Q: The target is the head-tail adaptor protein from Micrococcaceae, with this sequence: MIFHDRVTVKNPGGTDPKGYPLPDVILGTFPAQVNPIRSTESIERGVPPLMAYYRLVIGKTGGKQMSLKSKVIWHGRTFSIEGDMEQWRVNNRLHHYEATLKS

The starting binder is this nanobody, numbered sequentially along the chain rather than by an antibody scheme: QVKLEESGGGLVQAGGSLRLSCAASGRTFSIYSMGWFRQTPGKERELVAAISSRDGDTHYADSVKGRFTISRDNAKSTVYLQMNSLKPEDTAVYYCAAKLRGFIYDYWGPGTQVTVSS

A model of the two together, with the target as the first chain:
């Protein structure tokens, strides 16, 4: 699988001992593929055809670092994860992850 | 809950080596995935190396790959970071962190300073 993009993944940084939120933490920058979701799929989701959602394909190294609370930075834009991280297996072995990104 | 404490930081000349240790106490260590993060003033903590609880898979930031090695000893409830060929840009506070599978890193040590002089 060939990835032509790179994304930076951040997670929430937790709270300090007084309960105040700490800044996000950087998990890394990973090879990935980020494509806009096509008009037909956007219409089915009730979303305008030119924006809102992107499809992320990321290898197992990057995907293992992600959670549903992760933010994805791509070309200076920050995305959240819509729904679940999807594991894709080939011959019963973890191959890569996919997710829907929302701006 | 798990409590983490780092040790092994200090001052070292460029090209030198250090080994950081992170002792865990509390809940069963073997169920946690472990990570080493580092932070310089004015920047976010960033993941340097991680080791999975399930299969022992490791991950390294590109900037340290080939120079740093993460390992764990579940019998001693300890995770290590062997840092070789140190560079001045490796200067930072290094934090040990732990997470359960499917969660974020929720458990953090207080950090240990590593300073690499040129």
């Amino acid at each position: 699988m060939i990835f032509h993009d790179r994304v930076t993944v951040k997670n929430p940084g937790g709270t300090d001992p007084k309960g105040y939120p700490l800044p996000d933490v950087i998990l890394g920058t990973f090879p990935a593929q980020v494509n806009p979701i096509r008009s037909t799929e956007s219409i089915e989701r009730g979303v305008p055809p030119l924006m809102a959602y992107y499809r992320l394909v990321i290898g197992k190294t990057g995907g293992k670092q992600m959670s549903l609370k992760s933010k994805v930075i791509w070309h200076g834009r920050t995305f959240s994860i819509e729904g679940d991280m999807e594991q894709w297996r080939v011959n019963n072995r973890l191959h890569h992850y996919e997710a829907t990104l929302k701006s | 809950q798990v409590k983490l404490e780092e040790s092994g930081g200090g001052l070292v000349q460029a090209g030198g080596s250090l080994r950081l240790s992170c002792a865990a106490s509390g809940r069963t260590f073997s169920i946690y995935s472990m990570g080493w993060f580092r932070q310089t003033p004015g920047k976010e903590r960033e993941l340097v190396a991680a080791i999975s609880s399930r299969d022992g898979d490791t991950h390294y930031a590109d900037s340290v790959k080939g120079r740093f090695t993460i390992s764990r000893d579940n019998a001693k409830s300890t995770v290590y970071l062997q840092m070789n060929s140190l560079k001045p840009e490796d200067t930072a506070v290094y934090y040990c962190a732990a997470k359960l599978r499917g969660f974020i890193y929720d458990y953090w040590g207080p950090g240990t300073q590593v300073t690499v002089s040129s």

A: All the structures and effects on binding discussed here are computed predictions, not laboratory measurements.

Q: What is the expected binding outcome of K99R in the nanobody?

A: Probably much diminished binding. Position 99 lies in CDR3, and neither lysine nor arginine holds a steady contact with the target, so the contacts do not explain the drop. The starting design remains the template.

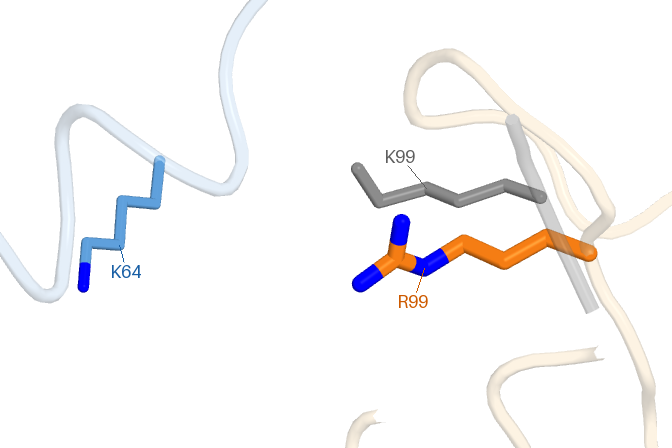
K99R is shown near target K64, with the old side chain gray, the new one orange and target residues blue, as in all the close-ups. Here and below, any dashes link polar atoms that lie close in one sampled model; the text counts only contacts that most of the models share.

Q: Is G102K, also in CDR3, predicted to be deleterious to binding?

A: No, it is about neutral. The glycine has no stable contact, and the lysine only grazes target S67. A long, charged side chain seems to fit here without contributing much, and it is not carried forward.

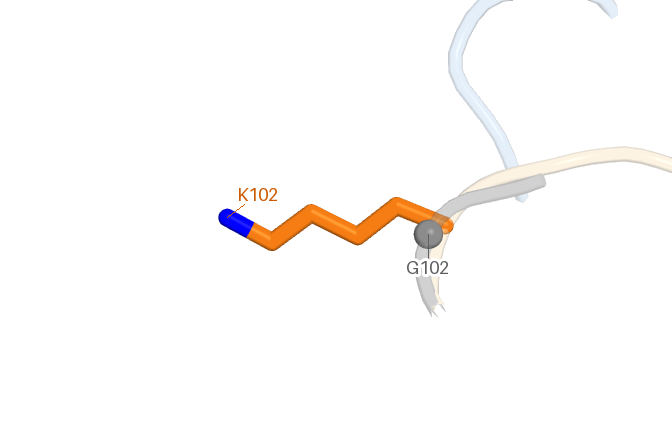
G102K is shown with no target residue close enough to be drawn.

Q: Does K99G tend to improve or spoil predicted binding?

A: It tends to spoil it, badly. Glycine, like lysine, has no steady hold on the target, but binder I104 loses its packing against target P12. Since both arginine and glycine fare poorly, the lysine may help support the shape of CDR3, and it stays.

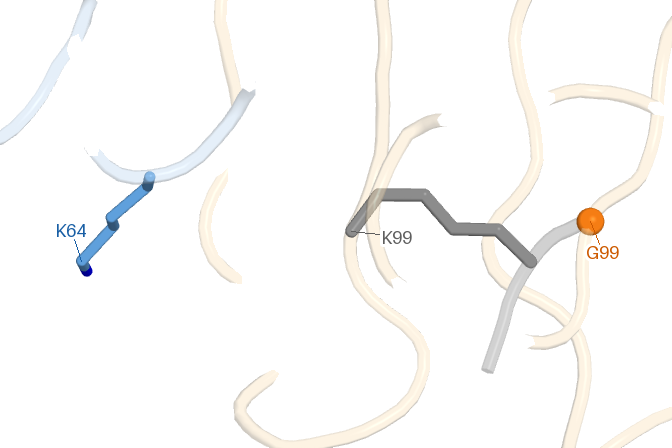
K99G is shown with target K64.

Q: Is G102L tolerated without loss of predicted affinity?

A: Yes, with affinity essentially unchanged. Leucine just brushes target S67, where glycine had no steady contact. Framework residue L47 gains packing against target Q65, but this brings no clear benefit, so the template keeps its glycine.

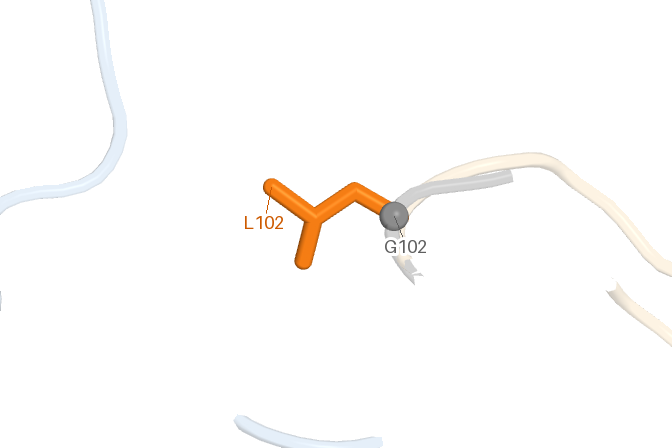
G102L is shown with no target residue near enough to appear.

Q: What is the expected outcome of Y105R in CDR3?

A: Probably far weaker binding. The tyrosine has no steady target contact in this template, yet with arginine the nanobody cannot be placed on the target with confidence. The ring may have a structural role, though the contacts cannot establish that. The tyrosine is retained.

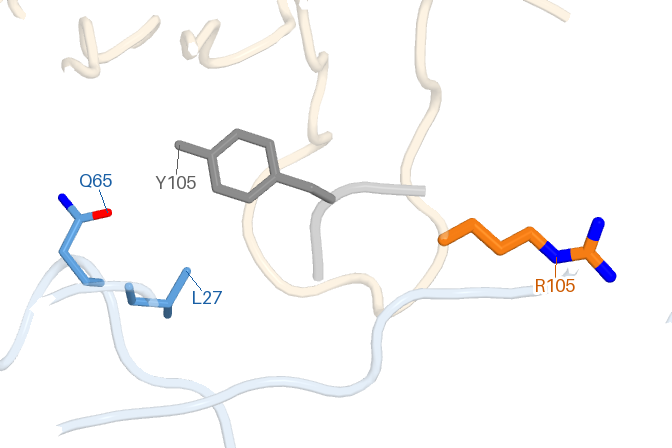
Y105R is laid onto the earlier design's pose, with target L27 and Q65.

Q: Is F103Q predicted to be deleterious?

A: No, it is advantageous. Phenylalanine and glutamine at this CDR3 position both make only glancing contact with target S67, and the gains appear elsewhere. Binder K99 now hydrogen-bonds to the backbone of target K64, binder Y105 hydrogen-bonds to target Q65, and binder L47 packs against that same glutamine.

Replacing a bulky, little-used aromatic ring with a polar side chain may let the loop settle against this helical stretch of the target. The F103Q design becomes the template.

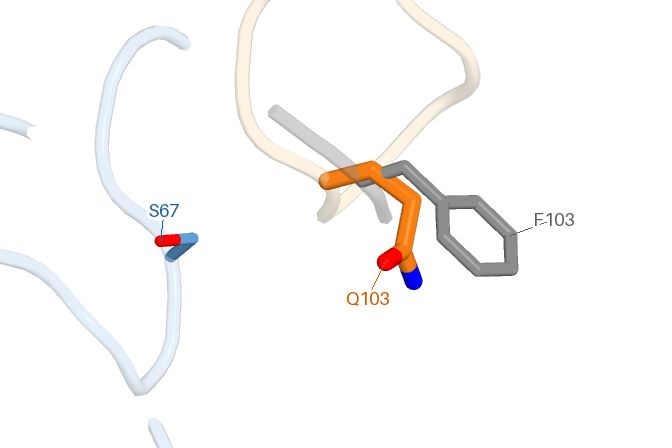
F103Q is shown with target S67.

Q: On this template, does G102D tend to improve or spoil predicted binding?

A: It seems to do neither. Glycine lightly touches target M66 and S67, and aspartate only S67. Binder H59 gains packing against target Q65, while binder K99 loses its hydrogen bond to the target K64 backbone, and these changes may offset each other. Position 102 has now accepted positive, hydrophobic and negative side chains without benefit, so glycine stays.

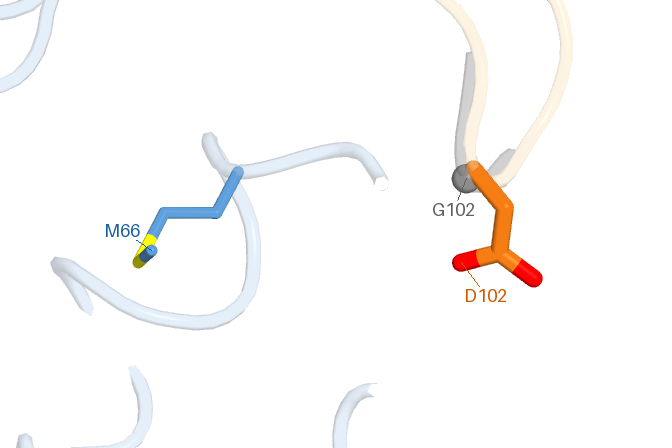
G102D is shown with target M66.

Q: Is Y105D tolerated without loss of predicted affinity?

A: No, much of it is lost. In the current template, the tyrosine packs against target L27 and hydrogen-bonds to target Q65. With aspartate, no reliable pose emerges. A short, charged side chain is probably a poor substitute for a ring that can cover a leucine while reaching a polar partner. The template is unchanged.

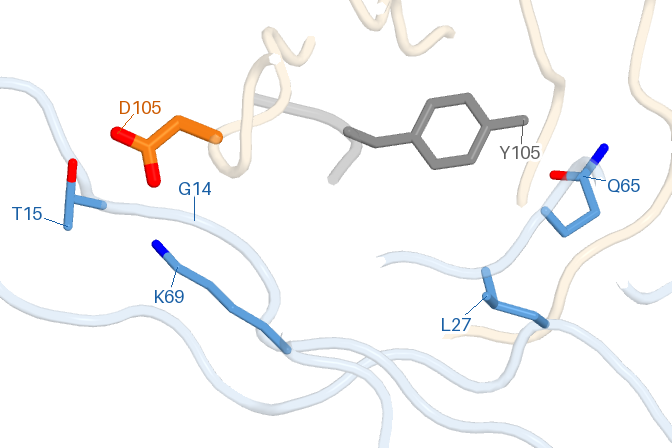
Y105D is overlaid on the earlier design's pose, with target G14, T15, L27, Q65 and K69.

Q: What is the expected binding outcome of A50L in CDR2?

A: Probably greatly diminished binding. Leucine, like alanine, makes only marginal contact with target Q65. Meanwhile binder L47 stops packing against Q65, and binder Y105 stops packing against target L27. The larger side chain may crowd these neighbors while adding nothing of its own, so alanine is kept.

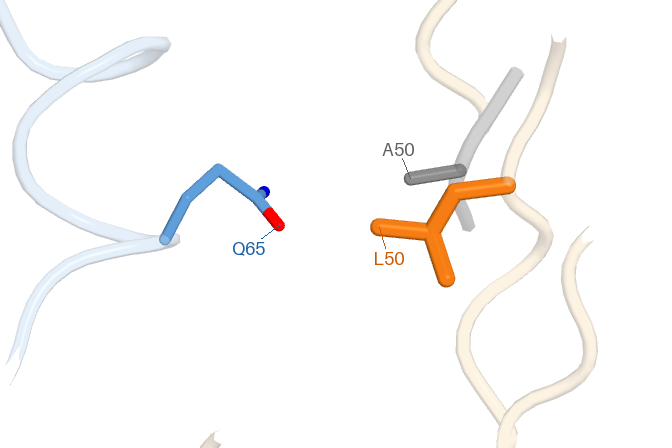
A50L is shown with target Q65.

Q: Is Y105R predicted to be deleterious now that the template carries F103Q?

A: Yes, severely so. The substitution removes the tyrosine that lies against target L27 and bonds to target Q65, and once more the pose is uncertain. Arginine is long and can donate hydrogen bonds, but that apparently does not make up for the aromatic ring. It is not adopted.

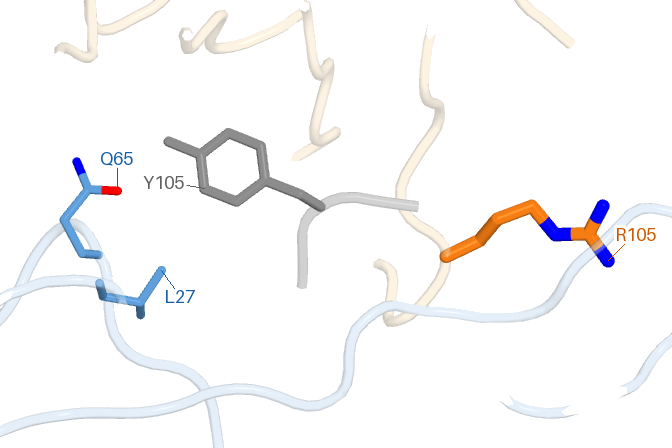
Y105R is superimposed on the earlier design's pose, with target L27 and Q65.

Q: Does I104S, in CDR3, tend to improve or spoil predicted binding?

A: It tends to spoil it by a wide margin. Isoleucine packs against target N11, P12 and K69, whereas serine only skims these residues and S67. The pose shifts, and two framework contacts disappear: the packing of binder E46 on target I26 and the salt bridge from binder D62 to target R6. This suggests that the hydrophobic bulk of isoleucine helps anchor the whole nanobody, and it remains in the template.

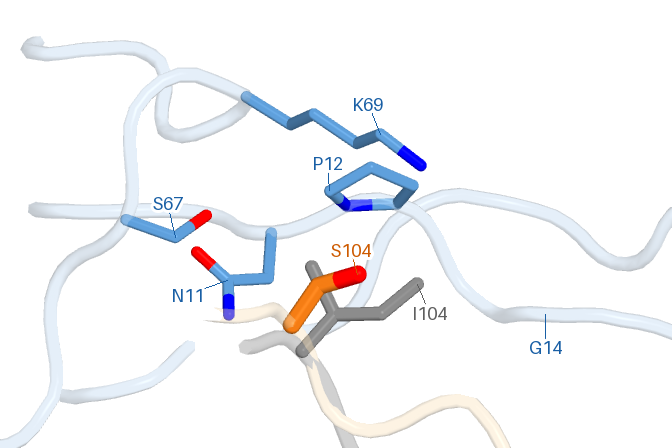
I104S is shown with target N11, P12, G14, S67 and K69.

Q: Is S52D tolerated without loss of predicted affinity?

A: Yes, and affinity even improves. The serine in CDR2 hardly reaches target K64, while aspartate packs against it. A negative charge should suit the surroundings of a lysine, although the modelled contact is packing rather than a salt bridge. In the framework, R45 also gains hydrogen bonds to the backbone of target G13 and P23, contacts seen earlier in the starting design. The template now carries F103Q/S52D.

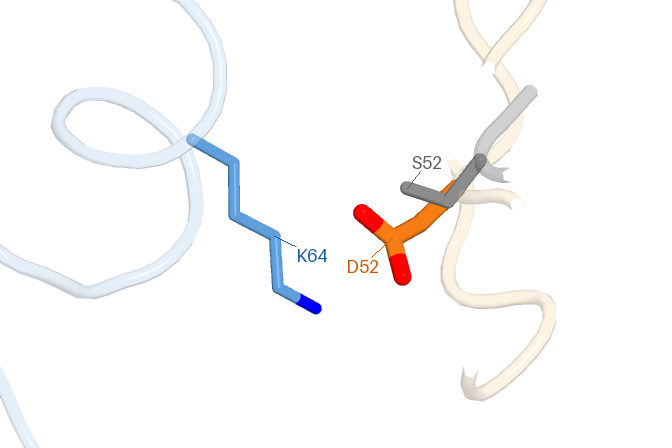
S52D is shown with target K64.

Q: What is the expected binding outcome of Y105K?

A: Probably much weaker binding. Tyrosine still packs on target L27 and hydrogen-bonds to target Q65 in this template, and with lysine there is no dependable pose. Its flexible chain and charged tip presumably cannot replace the broad, rigid ring, so tyrosine stays.

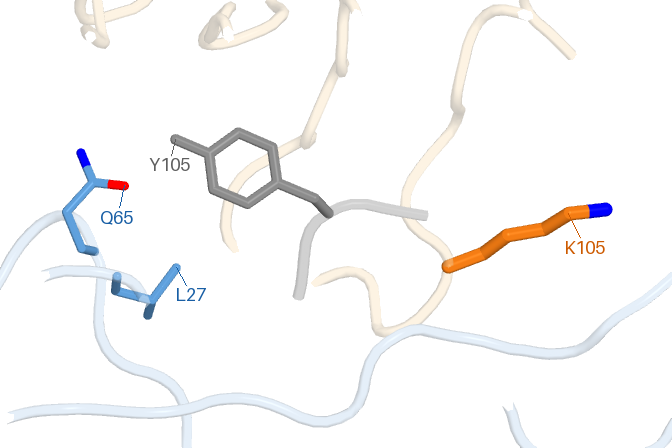
Y105K is laid onto the earlier design's pose, with target L27 and Q65.

Q: Is A50T predicted to be deleterious to binding?

A: Yes, strongly. Threonine forms a hydrogen bond with target Q65, which alanine only grazes. However, binder D52 loses its packing against target K64, and binder D62 loses its salt bridge to target R6. As with leucine, a larger side chain here seems to disturb other contacts, at a cost the new hydrogen bond does not repay. Alanine is retained.

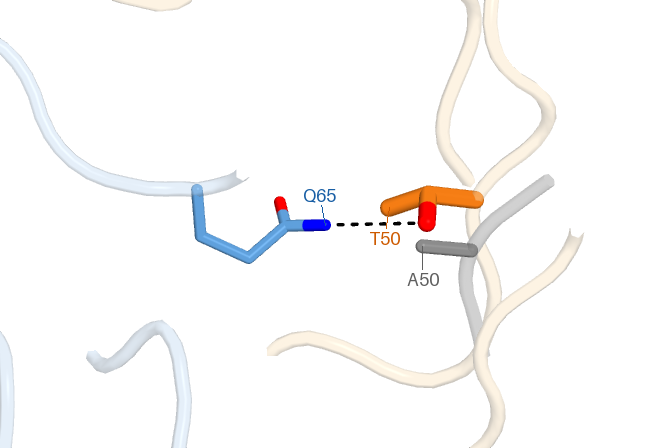
A50T is shown with target Q65.

Q: Does Y105N tend to improve or spoil predicted binding?

A: It tends to spoil it severely. The tyrosine's contacts with target L27 and Q65 give way to another uncertain pose. Asparagine is uncharged, so unwanted charge cannot be the whole explanation at this position. All the replacements tried lack an aromatic ring, which is the likelier cause. The template stays as it is.

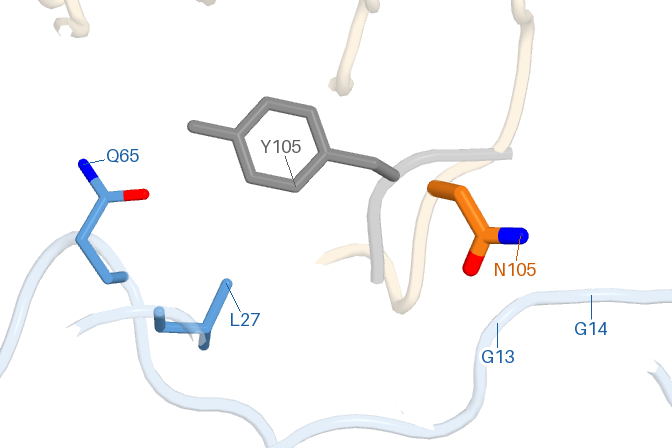
Y105N is overlaid on the earlier design's pose, with target G13, G14, L27 and Q65.

Q: Is D55Y, in CDR2, tolerated without loss of predicted affinity?

A: No, the loss is large. Aspartate forms a salt bridge with target K64, while tyrosine finds no lasting contact. Binder D52 also loses its packing against K64, and binder R45 loses its hydrogen bonds to the backbone of target G13 and P23. The charge pair probably helps hold CDR2 in place, so the aspartate is kept.

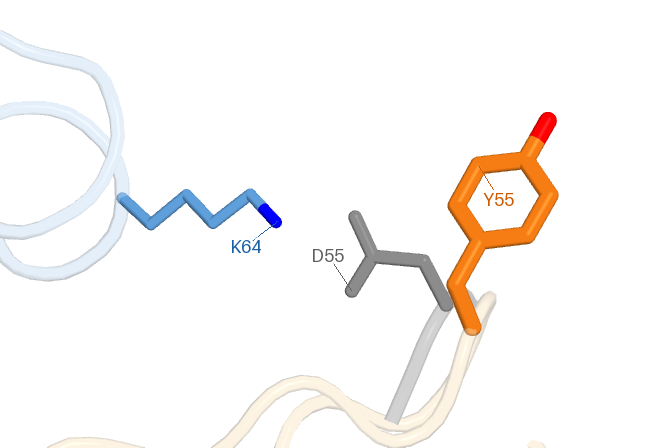
D55Y is shown with target K64.

Q: What is the expected binding outcome of D52E?

A: Probably diminished binding. Glutamate keeps the negative charge, packs against target K64 as aspartate does, and adds a hydrogen bond to target Q65. The contacts therefore do not account for the decline, though the longer, more flexible side chain may fit less comfortably. Aspartate stays.

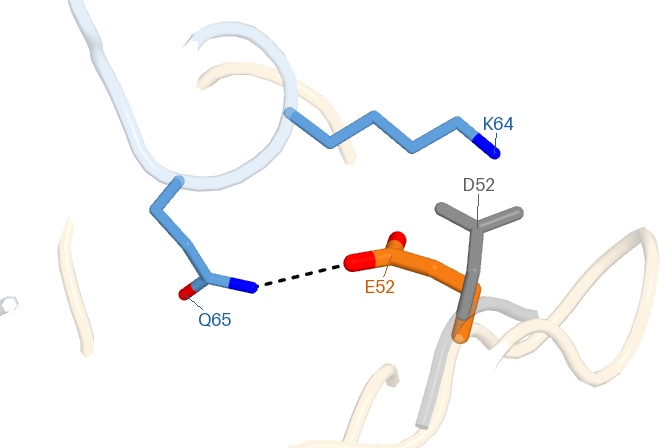
D52E is shown with target K64 and Q65.

Q: Which design is best overall?

A: The F103Q/S52D design, which has a confidently modelled interface and is predicted to bind far better than the starting nanobody.

Its sequence is: QVKLEESGGGLVQAGGSLRLSCAASGRTFSIYSMGWFRQTPGKERELVAAIDSRDGDTHYADSVKGRFTISRDNAKSTVYLQMNSLKPEDTAVYYCAAKLRGQIYDYWGPGTQVTVSS

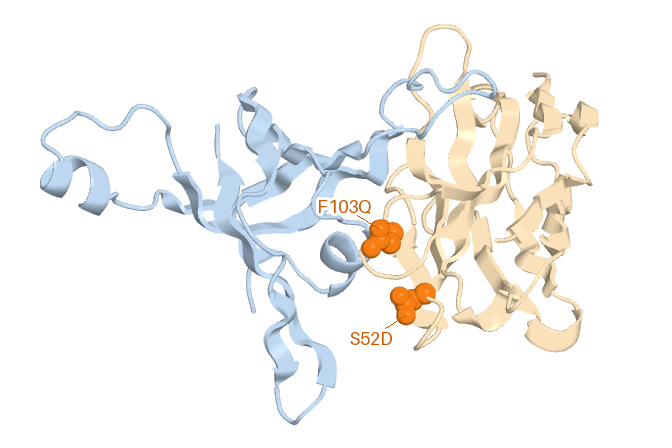
The whole final complex is shown with the target pale blue, the binder pale orange and the substituted side chains, D52 and Q103, as orange spheres.

Q: What does this target want from a binder?

A: The predictions favor acidic CDR2 side chains facing the target's helical lysines. Binder D55 forms a salt bridge with target K64, D57 pairs with both K60 and K64, and D52 packs against K64, where aspartate does better than serine or glutamate.

In CDR3, they favor a hydrophobic I104 against target N11, P12 and K69, and an aromatic Y105 that covers target L27 and bonds to Q65. Lysine is preferred at binder position 99 and glutamine over phenylalanine at 103, while 102 is indifferent to the substitutions tried.

The framework supplies much of the remaining modelled interface, although none of its positions is varied. Binder F37, L47 and W108 provide hydrophobic cover for the target strand from V25 to L27, and binder R45 and L47 make backbone hydrogen bonds with target I26. Binder E44 and D62 form salt bridges with target K10 and R6, respectively, and H59 in CDR2 packs against target F30 and T61.

The predictions argue against enlarging binder A50, replacing K99, shrinking I104 to a polar residue, or giving up the charge of D55 or the ring of Y105. They also caution against valuing a new hydrogen bond on its own, since both A50T and D52E gain one to target Q65 and are still expected to bind less well.